# Shaping a minibinder for Plexin-B3

The target is an IPT/TIG domain of human Plexin-B3.

Target sequence: PVLLSLSPRWGPQAGGTQLTIRGQHLQTGGNTSAFVGGQPCPILEPVCPEAIVCRTRPQAAPGEAAVLVVFGHAQRTLLASPFRYT

Starting minibinder: SEEEDEAMLEKMLNKTLEKIIEALRKRMGLSESILREIRRKMREAIKKEKTVNAMFNVALNVLKERGMSVSKAKKMLDKIFDEALIEVAKEMSQ

Predicted complex (target, then binder):
Amino acid sequence: PVLLSLSPRWGPQAGGTQLTIRGQHLQTGGNTSAFVGGQPCPILEPVCPEAIVCRTRPQAAPGEAAVLVVFGHAQRTLLASPFRYT
Amino acid sequence: SEEEDEAMLEKMLNKTLEKIIEALRKRMGLSESILREIRRKMREAIKKEKTVNAMFNVALNVLKERGMSVSKAKKMLDKIFDEALIEVAKEMSQ
Repeated sequence: PVLLSLSPRWGPQAGGTQLTIRGQHLQTGGNTSAFVGGQPCPILEPVCPEAIVCRTRPQAAPGEAAVLVVFGHAQRTLLASPFRYT
Repeated sequence: SEEEDEAMLEKMLNKTLEKIIEALRKRMGLSESILREIRRKMREAIKKEKTVNAMFNVALNVLKERGMSVSKAKKMLDKIFDEALIEVAKEMSQ
């Protein structure tokens, strides 16, 4: 699986942003988890081949937050473009 | 830009690398010479392929060469890598 982009690229520190993580071959057949800034980003819908949709959690500090997806075969993928809490 | 994104990815990978080295030192008691070998090989691997899996394979291969069973090495490395990645993500959120 490959992660390509993120939409939106920023959102409030209060959380609740519906975040779309776009990529290729994202349906790996296993359990999939997303993290933003080291916190779980609960996935809202079944994973599509090209997209993962999750909702951000609150973060106390503003700033850039790394986006990580862990796919079911322990495949750990970082997105180059971070999410920014504002 | 794509160049800025690649630089950020490399920064995240390098931070992850150092946390992995520290975890290997503390949790597995590896010698400094083995840790230097792992660090060097991970940095070489990142230059060729900027992925977490490239680093994982380096660590796995070194542990296997030193006699650790594949299943034990994978289990220990899975935990070390997952924790390091979460920690880097938290540090970059500041």

Nothing here has been measured at the bench: all structures and all effects on binding are a model's predictions.

## Where helices 1 and 4 meet the target

Trial 1. What do the binder replacements M12F, in helix 1, and D78Y, in helix 4, do together?

Result: Predicted affinity falls slightly, so the starting design remains the template, the best design so far. In it, M12 rests against the target's A66, L78 and A80, while D78 makes a salt bridge and a backbone hydrogen bond with target R76. The variant cannot be placed reliably, leaving its new contacts unknown.

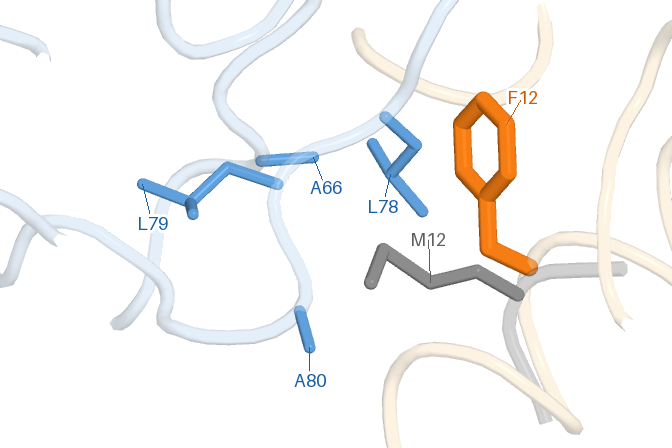
M12F near target A66, L78 and A80, with the old side chain gray, the new one orange and target residues blue. Only one of the repeated predictions is pictured each time, with dashes for its possible hydrogen bonds; only those that persist from model to model count as bonds in the text.

Trial 2. How does helix 4 take L85Y and I86V?

Result: Predicted affinity falls. The template's L85 lies against target L68, R76 and L78, and its I86 against target F35 and G38. A larger, more polar tyrosine or a shorter valine may fit this mostly nonpolar surface poorly, but there is no dependable pose to check.

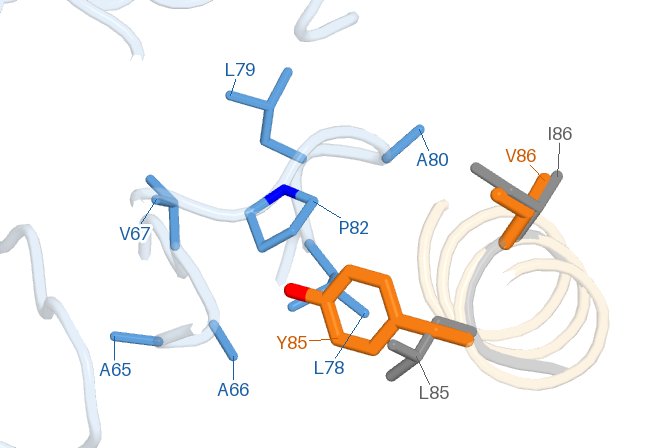
L85Y and I86V near target A66, L78 and P82, with the old binder overlaid on the new pose.

Trial 3. What about M8L in helix 1 with S93Y at the tip of helix 4?

Result: Predicted affinity holds about level, and neither replacement is kept. Binder M8 touches target P82, whereas L8 only grazes A80. Binder S93 hydrogen-bonds through its backbone to target Q59 and E64, whereas Y93 lies across E64, A65, A66 and P82. That packing may offset the losses, which include binder D5's hydrogen bond to target S81.

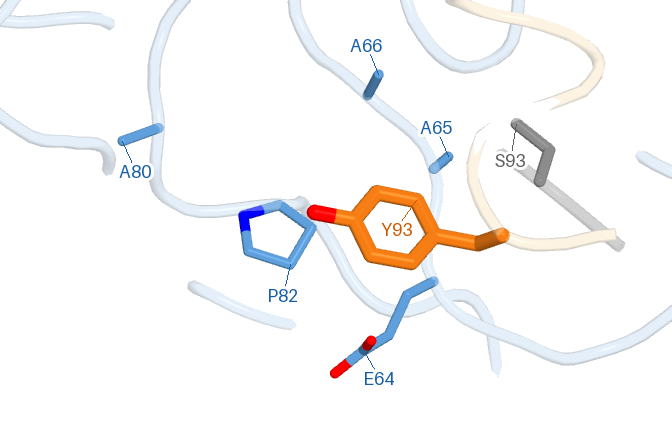
S93Y beside target E64, A65, A66 and P82, with the old binder overlaid on the new pose.

Trial 4. What happens with S93A alone?

Result: There is little change in predicted affinity, and the template stands. Binder A93 keeps the backbone hydrogen bond to target E64 and loses the one to Q59. The serine hydroxyl appears to contribute little here.

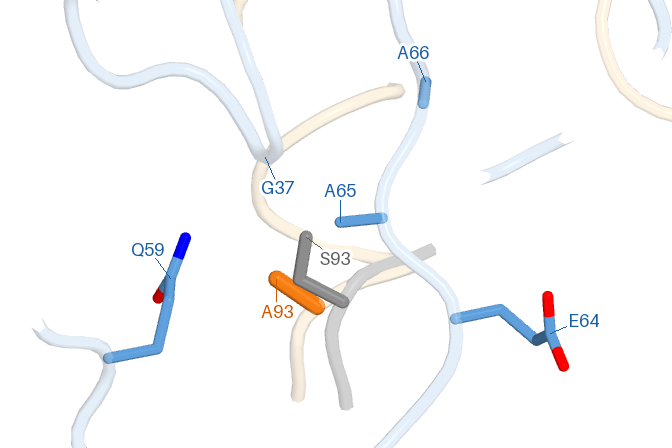
S93A beside target G37, Q59 and E64.

## The binder's aspartates

Trial 5. How does D78Y fare by itself?

Result: It lowers predicted affinity, and the pose becomes uncertain. Tyrosine lacks the negative charge that pairs binder D78 with target R76, a likely reason. The fall is clearer than in trial 1, so that trial is no evidence against M12F.

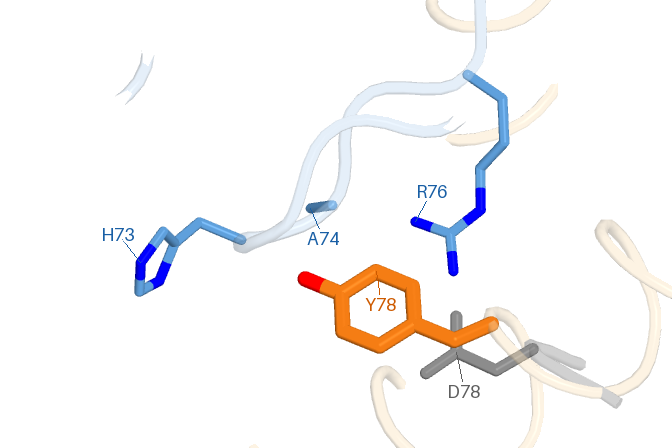
D78Y near target H73, A74 and R76.

Trial 6. And D5S, near the start of helix 1?

Result: Predicted affinity drops, so D5 stays. This binder aspartate touches target A80 and hydrogen-bonds to S81. Serine can also form hydrogen bonds, but it is shorter and uncharged. Either difference could matter, though the variant has no trustworthy pose to show how.

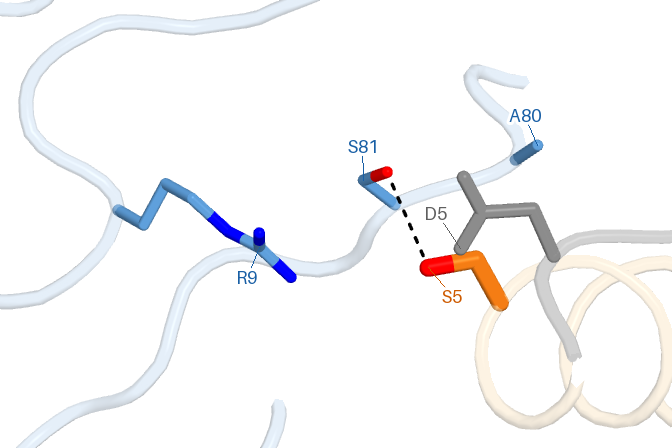
D5S near target R9, A80 and S81.

## The target's strands and glycine loop

Trial 7. What comes of K74E and A89M, both in helix 4?

Result: Predicted affinity rises sharply, and both replacements enter the template. Binder A89 reaches only target G37, while M89 spreads over F35, G37, G38, A66 and L68. Nearby, binder L85 loses touch with target L78.

Glycines have no side chains, which leaves room for a long, flexible methionine to settle among their hydrophobic neighbours. Binder position 74 makes no lasting target contact before or after, so M89 is the likelier cause, although this trial does not separate the two.

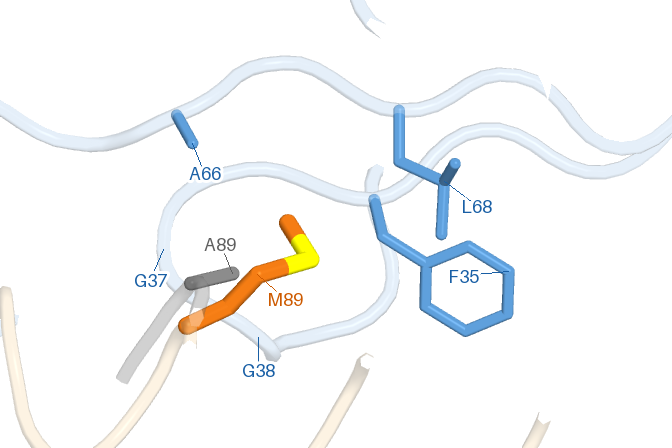
A89M among target F35, G37, G38, A66 and L68.

Trial 8. What is the effect of R27E in helix 1 and E32D in helix 2?

Result: Predicted affinity is essentially unchanged, and neither is carried forward. Old and new side chains alike lack a stable hold on the target. Other contacts shift without net benefit: the binder's N53 and D78 pick up target Q75 and H73, respectively, while its F81 and L85 let go of target R76.

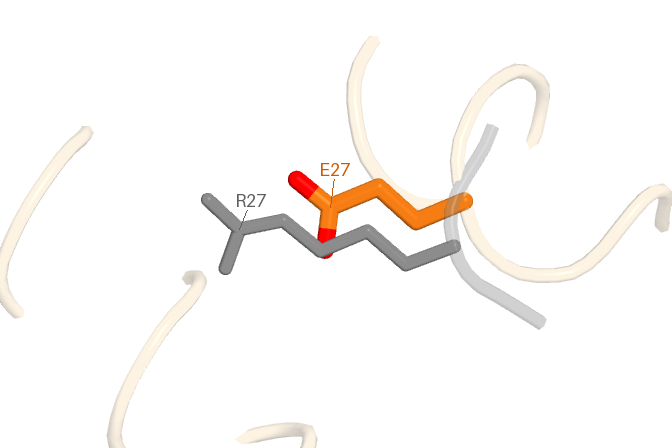
R27E, with no target residue near enough to draw.

Trial 9. How does the design respond to V52W in helix 3, together with D78Y and L85W?

Result: Predicted affinity falls steeply, and the template stays. Its V52, D78 and L85 all meet target R76, with V52 also touching target L78. Putting large rings around that arginine while removing a partner charge plausibly crowds the site. No reliable pose emerges, however, and only D78Y has been tested alone.

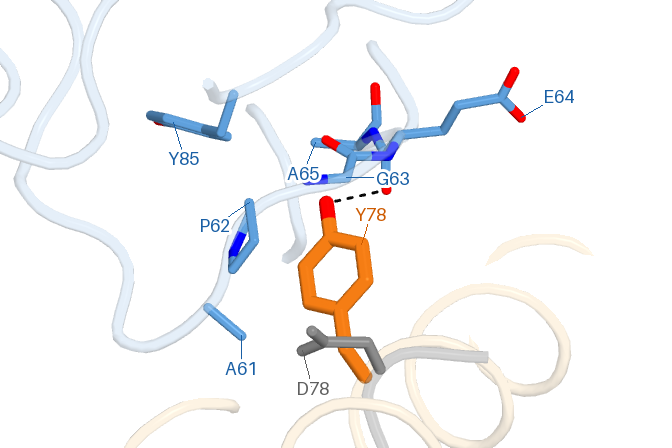
D78Y near target A61, P62, E64 and Y85, with the old binder overlaid on the new pose.

## The loops around target E64 and P82

Trial 10. What does M8Y do?

Result: A large rise in predicted affinity makes this the new template. In the previous one, binder M8 has no persistent target contact. Y8 lies against target E64, A66 and P82 and hydrogen-bonds to the backbone of E64 and A66. This lone replacement earns the credit, probably because a rigid aromatic ring sits well against proline and the small side chain of alanine.

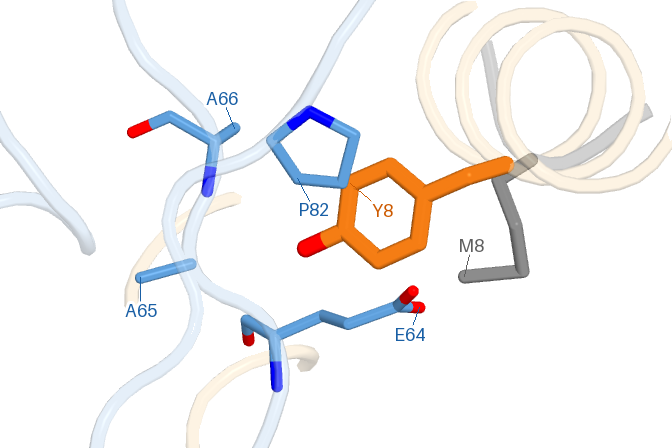
M8Y beside target E64, A65, A66 and P82.

Trial 11. What follows from Y8F, with S71K and E87A in helix 4?

Result: Predicted affinity edges up, and all three join the template. Binder F8 gives up tyrosine's hydrogen bonds but covers target E64, A65, A66 and P82, suggesting that the ring matters more than the hydroxyl. Binder positions 71 and 87 form no consistent contacts before or after, while binder N53 gains a hydrogen bond to the backbone of target R76. The small gain cannot be assigned to any one replacement.

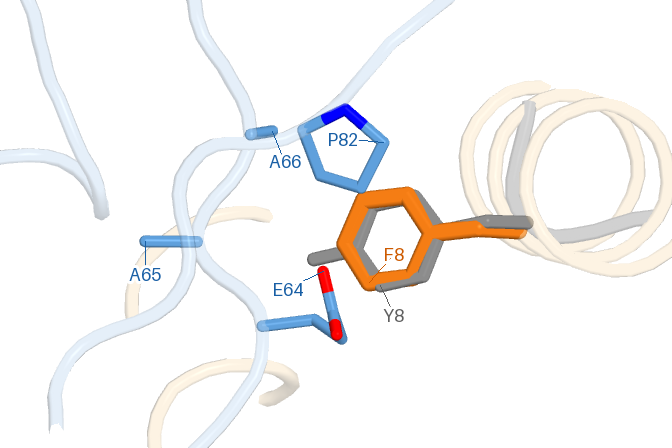
Y8F beside target E64, A65, A66 and P82.

Trial 12. How do F8L and S93R fare as a pair?

Result: They cause a large fall in predicted affinity and are dropped. Of binder F8's target partners, L8 retains only P82. Binder R93 looks well connected: where serine bonds only to target Q59, arginine also touches G37 and A65 and hydrogen-bonds to the backbone of A61, G63 and E64.

Losing the ring is the likelier problem, and it fits trial 3, where leucine displaces no ring. Still, R93 is never tested alone and may carry a cost of its own.

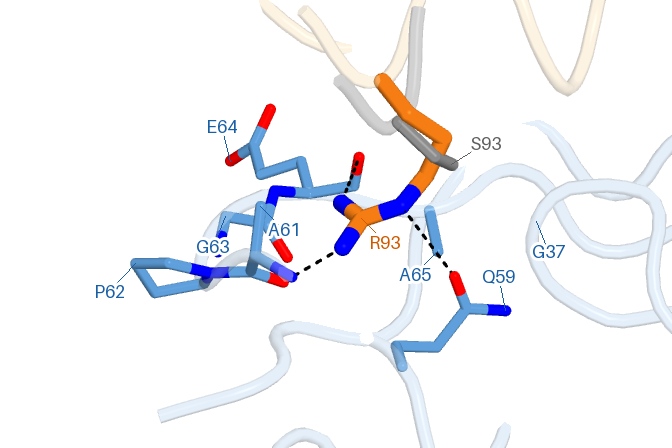
S93R among target G37, Q59, A61, G63, E64 and A65.

## The contact face of helix 4

Trial 13. What happens with D82W?

Result: Predicted affinity slips slightly, so D82 is retained. The binder trades a salt bridge with target R76 for tryptophan packing against target F35 and V70. Binder M12 also loses target A66 and L78, and binder N53 loses its bond to target R76. The added hydrophobic contact seems not quite to repay these losses.

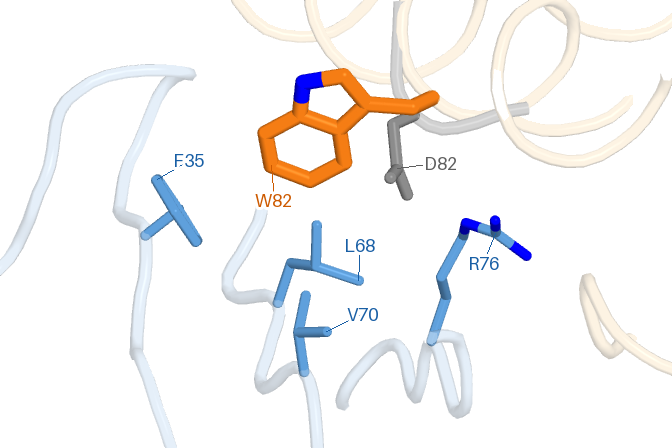
D82W near target F35, L68, V70 and R76.

Trial 14. What about L17A in helix 1, K50R in a loop, and S93A?

Result: Predicted affinity falls, leaving the template as it is. Binder position 93 exchanges its backbone hydrogen bond to target Q59 for contact with G37. Binder L9 loses target A80, and binder N53 and F81 lose target R76.

Binder positions 17 and 50 have no regular target partner in either form, and S93A is neutral on the starting design, so the contacts do not identify the cause. L17A might loosen the binder's own fold.

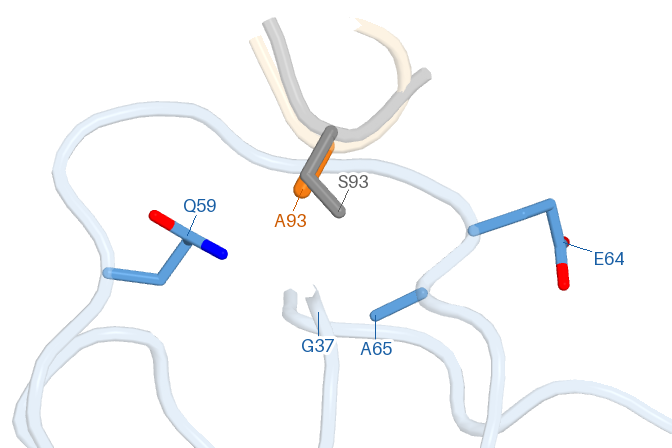
S93A near target G37, Q59, E64 and A65.

## The whole interface

The best design overall is the template from trial 11. It carries M8F, S71K, K74E, E87A and A89M, its modelled interface is confident, and its predicted affinity is far above that of the start.

Final minibinder: SEEEDEAFLEKMLNKTLEKIIEALRKRMGLSESILREIRRKMREAIKKEKTVNAMFNVALNVLKERGMSVKKAEKMLDKIFDEALIAVMKEMSQ

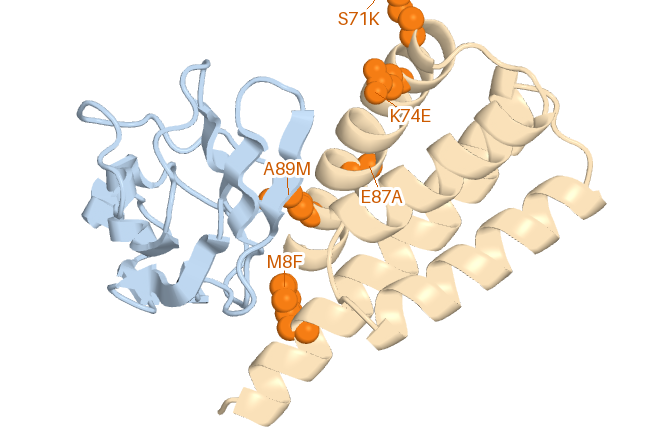
The final complex, with the target pale blue, the binder pale orange and side chains that differ from the start as orange spheres.

The predictions favor an aromatic ring at binder position 8, lying against target E64, A66 and P82. Tyrosine and phenylalanine both serve. They also appear to favor a long hydrophobic side chain at binder position 89, spanning target F35, G37, G38 and L68, although methionine's gain there comes jointly with K74E.

Around target R76, the favored binder keeps acidic D78 and D82 for the charge, with nonpolar V52, F81 and L85 alongside. It also keeps I86 against target F35, and D5, which in the final model hydrogen-bonds to target S81 and forms a salt bridge with target R9.

The predictions argue against giving up those aspartates, crowding target R76 with extra rings, or trading the ring at binder position 8 for more hydrogen bonds at the tip of helix 4.